The target was phosphohistidine phosphatase from Austwickia.

Target sequence: MTDIPRVLVLIRHAEAVPFSREGDAQRALTESGRAVARALGERLSREGVRADLMICSPAVRTVQTCEELRRGGLQVQDLWGEQSLYDADVEDVVDAIREVPDDVRTLVVLGHAPGVPGVVAGVEDHCDQGGEPLHRRIEVWPPAGVGVVVHEGSWAAFPDSSSAVVMLQRPPDRL

Starting minibinder: STVEEVRRNMEEVVREAPGSHLAWLATLIFAEVVKYHNLGRKKMFDKMVRLFRKVYEAFLESQ

Predicted structure:
């Protein structure tokens, strides 16, 4: 198994309330966001996705998204809370990925726009998947949107010419 | 053709190892093989075929 590409699954948190008296980090998922996140966990589990590691922003909305993904059936072997993913730019997300041990074969990153979608765009540019978008370029991911990247090298070298985006997927219907 | 060979191999992985990590990867990468074939993007097509073959070899080793 050591020769197969590593897999990176990037997830934007599910729909959250627009405001919290306790501050932005405390904005919680809506009821609809919870249902969609659980349905996403069911889909990922059914597709055979298992996270050797998930790294997750500490915001309430990302923590709650993680909870619903797992309730839906997504298996997560290890979970890291990663402060740098809160309010992250693309470089912050890439830096977090580069710290992941190479024995992690499937990495899930659960964070925010624009950083999470920006990583996917950066891979497209870096590996020359461009000239044109892989699909209809997702410049604004919906909540619970998913991108899947394969990467052959070490995580410390991510992204490089061994990286490629292989899926961009809208959230499931909540029903 | 190469696309037909990859399709048959992907179908074998899905049939013999349903719901597995290898089946998931084989399916995703096969979709990219077809895409770059249809677009005429030879460099990317060759890359995706190579990646697919690594997944298929791992499947064969697991049998």
């Amino acid at each position: 198994m050591t020769d197969i590409p590593r897999v990176l699954v990037l997830i934007r948190h599910a729909e959250a309330v627009p405001f919290s008296r306790e501050g932005d980090a405390q904005r919680a998922l809506t009821e609809s966001g919870r249902a969609v996140a659980r349905a996403l966990g069911e889909r990922l589990s059914r597709e055979g996705v298992r996270a050797d590691l998930m790294i997750c922003s500490p915001a309430v909305r990302t923590v709650q998204t993680c909870e619903e993904l797992r309730r839906g059936g997504l298996q997560v072997q290890d979970l890291w809370g990663e402060q740098s993913l809160y309010d992250a730019d693309v470089e912050d997300v890439v830096d977090a990925i580069r710290e992941v041990p190479d024995d992690v074969r499937t990495l899930v990153v659960l964070g925010h726009a624009p950083g999470v979608p920006g990583v996917v765009a950066g891979v497209e540019d870096h590996c020359d998947q461009g000239g044109e978008p892989l699909h209809r370029r997702i410049e604004v991911w919906p909540p619970a949107g998913v991108g899947v990247v394969v990467h052959e090298g070490s995580w410390a070298a991510f992204p490089d010419s061994s990286s490629a985006v292989v899926m961009l997927q809208r959230p499931p219907d909540r029903l | 053709s190469t696309v037909e060979e990859v399709r048959r191999n992907m179908e074998e992985v899905v049939r013999e190892a349903p719901g597995s990590h290898l089946a998931w990867l084989a399916t995703l990468i096969f979709a990219e093989v077809v895409k770059y074939h249809n677009l005429g993007r030879k460099k990317m097509f060759d890359k995706m075929v190579r990646l697919f073959r690594k997944v298929y070899e791992a499947f064969l080793e697991s049998q």

All structures and outcomes here were computed rather than measured, so real binding may differ.

Round 1 tried M44S in the binder's third helix, where Met44 rested against the target's Gln129. The predicted effect on binding was unfavorable. Ser44 made no lasting contact, and the binder's Tyr36 and Arg41 lost their hydrogen bonds to target Gln129 and Asp128, respectively. Methionine's bulk probably helped hold this target loop in place.

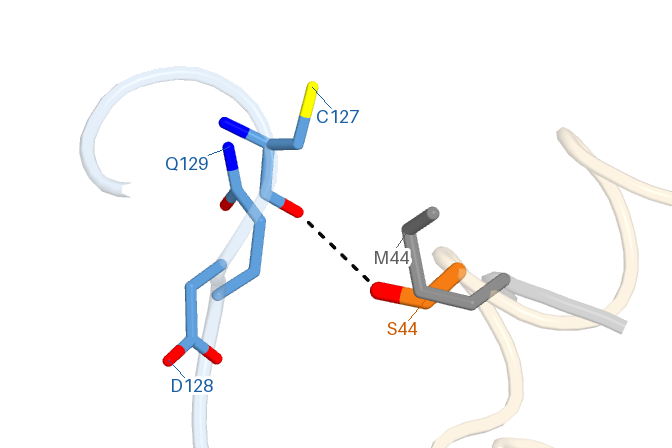
M44S near target Cys127, Asp128 and Gln129, with the old side chain gray, the new one orange and target residues blue. Here and below, any dashes link polar atoms that lie close in one sampled model; the text follows the consensus of the predictions, so the two can differ.

Round 2 made E32Q in the second helix, where Glu32 lay against target Val166. This variant's modelled hold was stronger, and it became the parent sequence. Gln32 kept the packing and added a hydrogen bond to the Val166 backbone. A neutral amide may suit this partly nonpolar spot better than a charge.

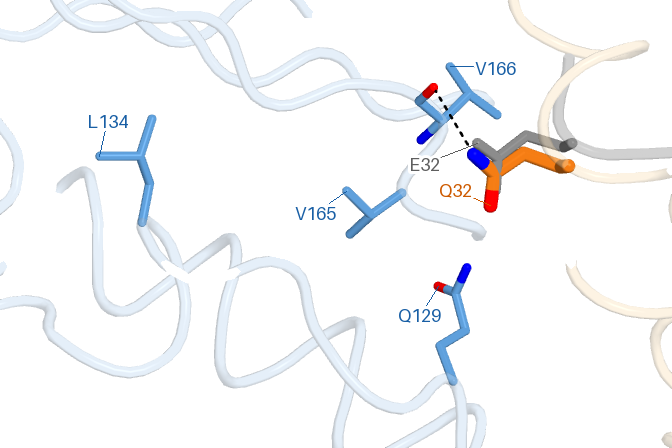
E32Q with target Gln129, Leu134, Val165 and Val166.

Round 3 introduced I29K at an isoleucine that only grazed target Val166. The computed verdict for binding was severe impairment. The variant could not be placed reliably, so its contacts were unknown. Lysine may have disrupted the binder's own hydrophobic packing.

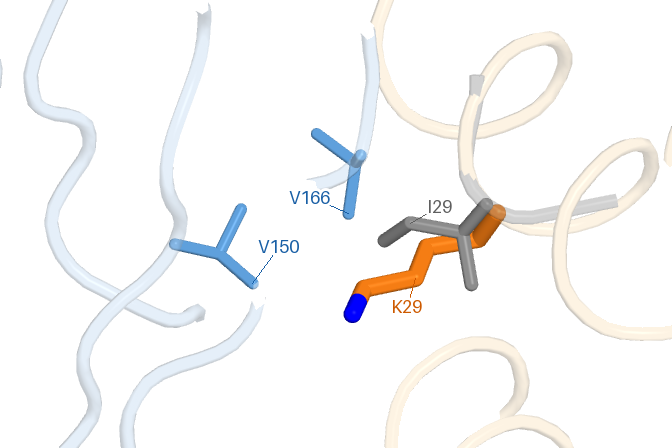
I29K laid onto the earlier design's pose, beside target Val150 and Val166.

Round 4 tested Y36W, replacing a tyrosine that packed against target Gln129 and hydrogen-bonded to it, backbone included. The substitution left the predicted hold about as it was, and Tyr36 stayed. Trp36 kept only the packing, so its larger ring perhaps offset the lost hydrogen bonds.

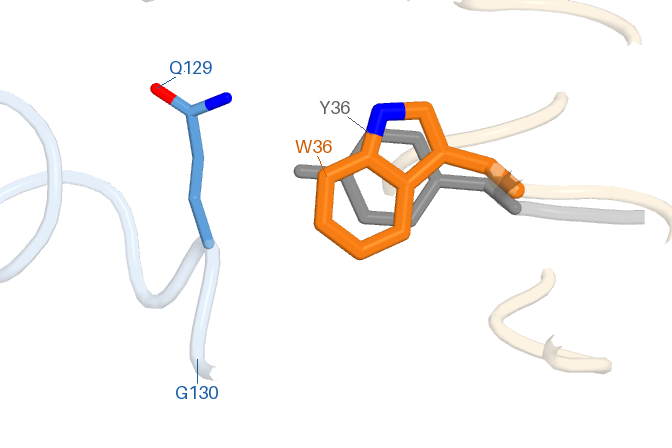
Y36W beside target Gln129 and Gly130.

In round 5, M48Q changed a third-helix methionine that brushed target Gln129 and Ala164. The expected effect on binding was strongly unfavorable. No dependable binding arrangement emerged, possibly because the binder needed a nonpolar residue here to support its helices.

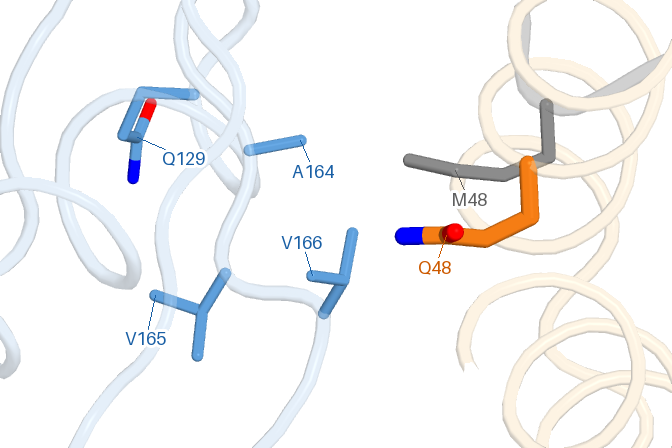
M48Q with target Gln129, Ala164, Val165 and Val166.

Round 6 reversed a third-helix charge with K47E. Lys47 had hydrogen-bonded to the backbone of target Ser161 and Ser163. The variant's predicted grip was much weaker. Glu47 lost those bonds and sat near the target's Glu152, probably repelling it. The binder's Leu28, Tyr36 and Arg41 also lost interactions with the target.

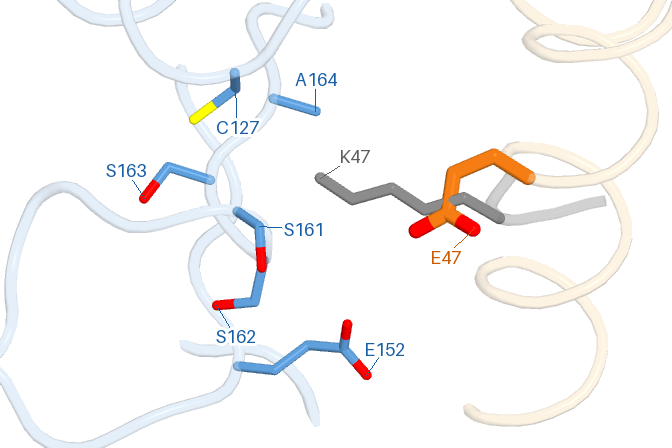
K47E near target Glu152, Ser161, Ser162 and Ser163.

Round 7 tried V55F farther along that helix, where Val55 lightly touched target Ile4 and Pro5. Binding was predicted to suffer badly. Phe55 only skimmed Pro5, and although binder Ala58 now met target Ile4, the binder's Leu28, Tyr36 and Arg41 again lost interactions. The larger side chain likely shifted how the binder sat.

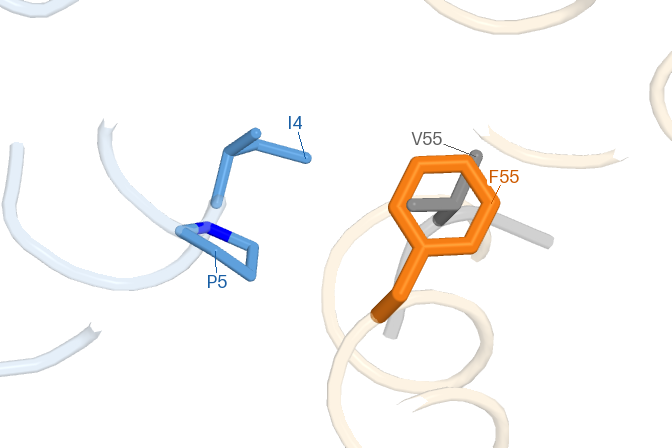
V55F beside target Ile4 and Pro5.

Round 8 made V14K in the first helix, at a valine with no consistent target contact. It left the modelled hold tighter and joined E32Q in the parent sequence. Lys14 did not engage the target either, so the contacts did not explain the gain.

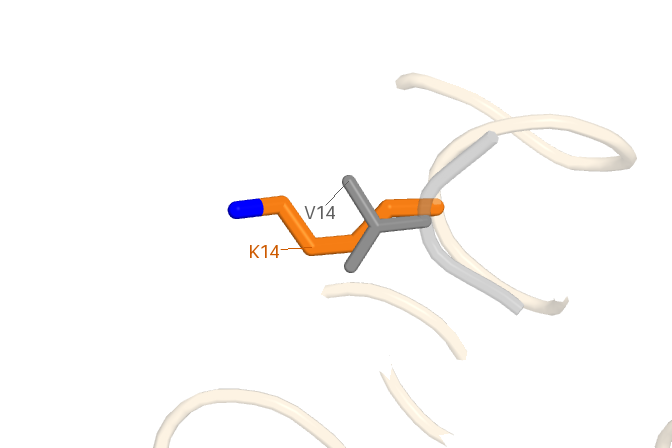
V14K, with no target residue close enough to draw.

Round 9 tested E61Y near the binder's C-terminus. Glu61 had leaned on target Met1 and hydrogen-bonded to Thr2, including its backbone. The computed effect was unfavorable for binding. Tyr61 found no stable partner, suggesting that the ring could not replace the carboxylate's bonds to the target's N-terminus.

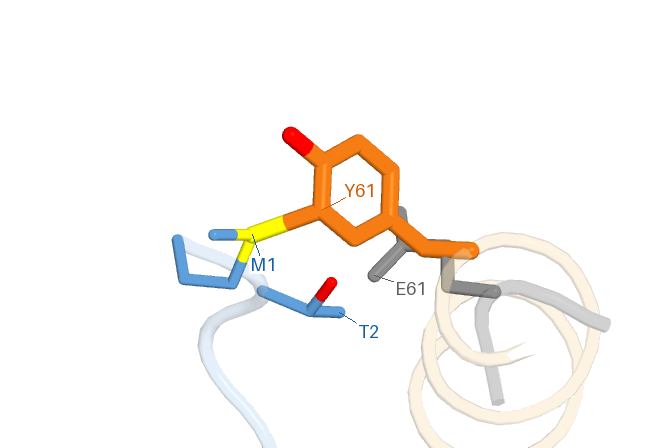
E61Y near target Met1 and Thr2.

In round 10, A58M enlarged a third-helix alanine that just reached target Thr2 and Ile4. The variant's expected hold was far weaker. Yet Met58 packed against target Ile4, and binder Lys54 gained packing with target Glu152. These added contacts did not account for the loss, though crowding was a possibility.

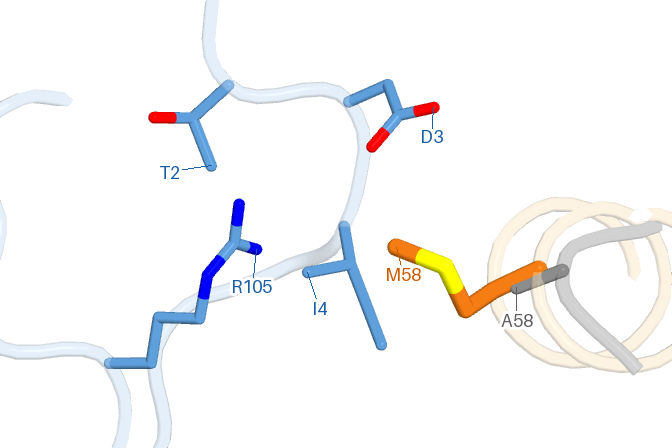
A58M with target Thr2, Asp3, Ile4 and Arg105.

Round 11 introduced V55R at the binder valine bordering target Ile4 and Pro5. The predicted verdict was a large impairment of binding. The complex could not be modelled with confidence. Together with V55F, this suggested too little room for a big side chain, whether aromatic or charged.

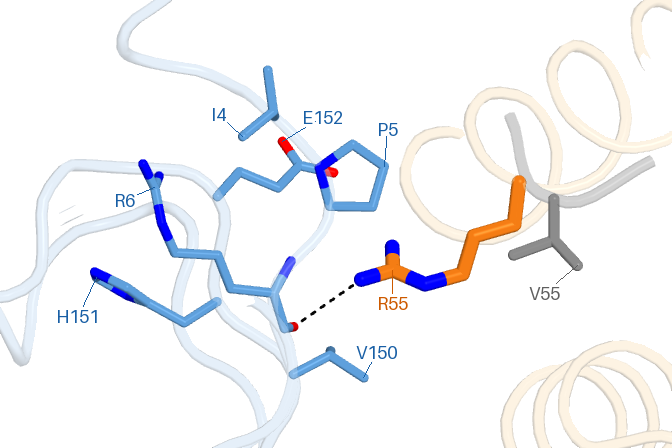
V55R near target Ile4, Pro5, Val150 and Glu152.

Round 12 made H21L in the second helix, where His21 had glancing contacts with target Ile4, Val7, Gly48 and Thr106. It left the computed hold much tighter and entered the parent sequence. Leu21 only brushed target Ile4, Glu47, Gly48 and Thr106, while binder Trp24 lost its packing against target Val7. The contacts offered little explanation, but an aliphatic residue may have fitted better at the edge of this hydrophobic patch.

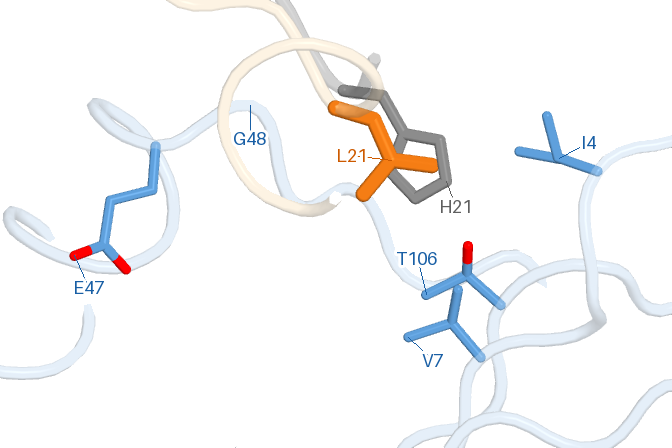
H21L among target Ile4, Val7, Glu47, Gly48 and Thr106.

Round 13 tried Q32K. In the parent sequence, Gln32 still lay against target Val166, although its backbone hydrogen bond no longer appeared. The modelled effect on binding was unfavorable. Lys32 retained the packing, but the binder's Tyr36, Arg41 and Met44 lost interactions with target Asp128 and Gln129. With glutamine ahead of both glutamate and lysine, the position seemed to prefer neutrality.

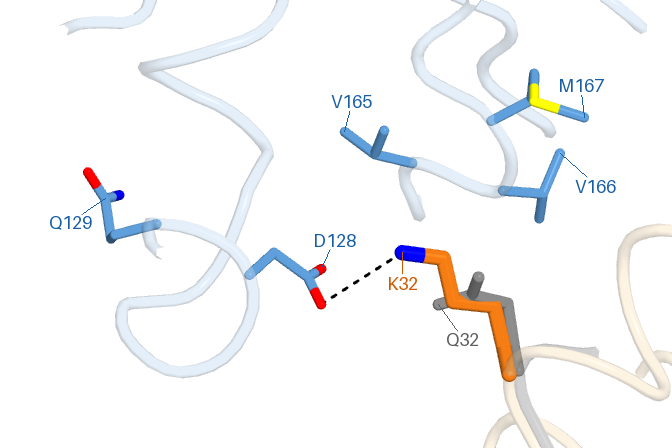
Q32K with target Asp128, Gln129, Val165, Val166 and Met167.

Round 14 tested L21I, at the leucine lightly contacting target Ile4, Glu47, Gly48 and Thr106. The variant's predicted hold was essentially unchanged, and Leu21 remained. Ile21 made similarly faint contacts, reaching target Val7 instead of Ile4. Nonpolar character apparently mattered more than branching.

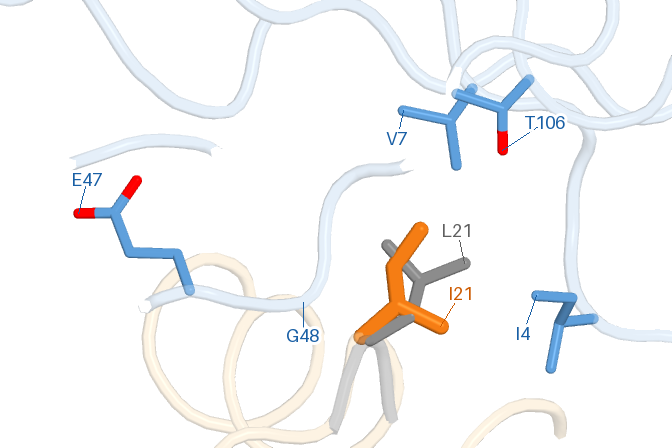
L21I beside target Ile4, Val7, Glu47, Gly48 and Thr106.

Round 15 introduced L28M in the second helix, where Leu28 nestled against target Val148, Val166 and Met167. The computed verdict for binding was no appreciable change, so leucine was kept. Met28 reached the same residues, presumably because a flexible hydrophobic chain of similar size could cover the same strand surface.

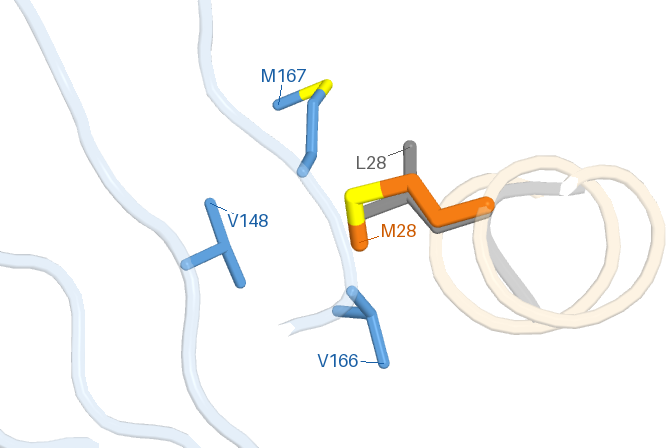
L28M with target Val148, Val166 and Met167.

Round 16 made L21D, replacing the leucine that skirted target Ile4, Glu47, Gly48 and Thr106. It left the expected hold far looser than that of the parent sequence. Asp21 grazed the target's Gly48 and Arg50, while binder Trp24 regained target Val7 but lost its hydrogen bond to Glu47. A carboxylate was probably ill suited to this partly hydrophobic, partly acidic neighborhood.

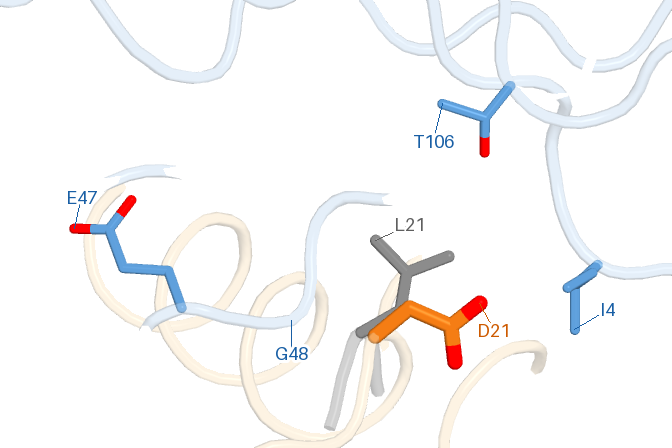
L21D near target Ile4, Glu47, Gly48 and Thr106.

In round 17, L51A shortened a third-helix leucine seated against target Val150 and Glu152. The predicted effect on binding was strongly unfavorable. Ala51 scarcely reached Glu152, and the binder's Arg50 lost its salt bridge to that residue. Leucine likely both covered Val150 and helped position the neighboring charge pair.

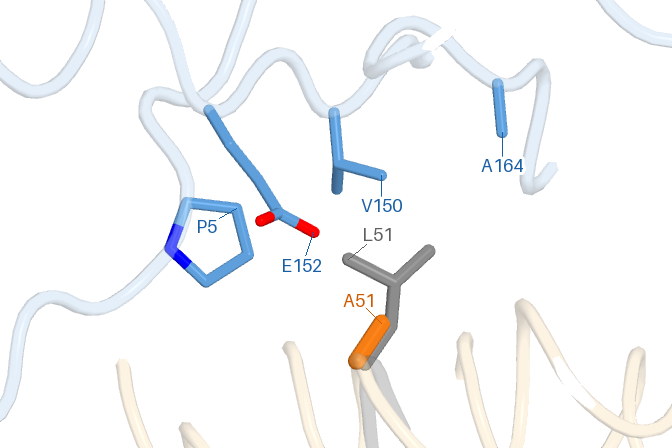
L51A with target Pro5, Val150, Glu152 and Ala164.

The best design overall was V14K/H21L/E32Q, which had a confidently modelled interface and was predicted to bind far better than the start.

Final sequence: STVEEVRRNMEEVKREAPGSLLAWLATLIFAQVVKYHNLGRKKMFDKMVRLFRKVYEAFLESQ

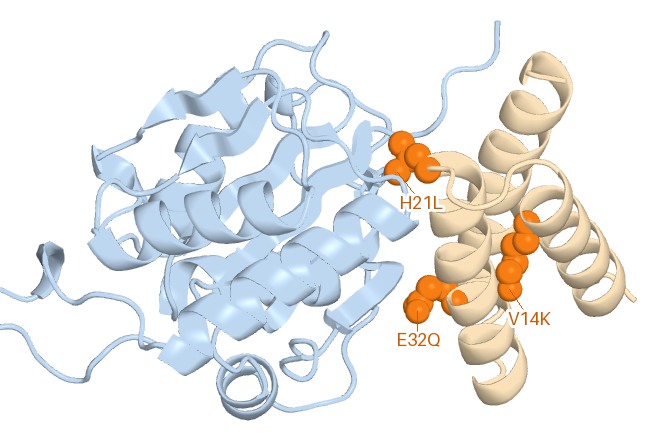
The whole final complex, with the target pale blue, the binder pale orange and the V14K/H21L/E32Q side chains as orange spheres.

The predictions favored a hydrophobic second helix laid across the target's strands and N-terminal segment. Binder Leu22 met target Ile4, Leu25 met Val7, Trp24 covered Val49 and Val148 while hydrogen-bonding to Glu47, and Leu28 covered Val148, Val166 and Met167. Methionine served about equally at binder position 28, while leucine or isoleucine did best at 21 and neutral glutamine at 32. Lysine was favored at 14 for unclear reasons.

Around that patch, the models favored binder Tyr36 (or tryptophan), Arg41 and Met44 against target Asp128 and Gln129, and binder Lys47 at the backbone of target Ser161 and Ser163. They also favored a full-sized Leu51 on target Val150, with binder Arg50 and Lys54 pairing with target Glu152, and binder Glu61 bonding to target Thr2. On the binder, the predictions argued against acids at 21 or 47, either charge at 32, lysine at 29, glutamine at 48, tyrosine at 61, shrinking 44 or 51, and adding bulk at 55 or 58.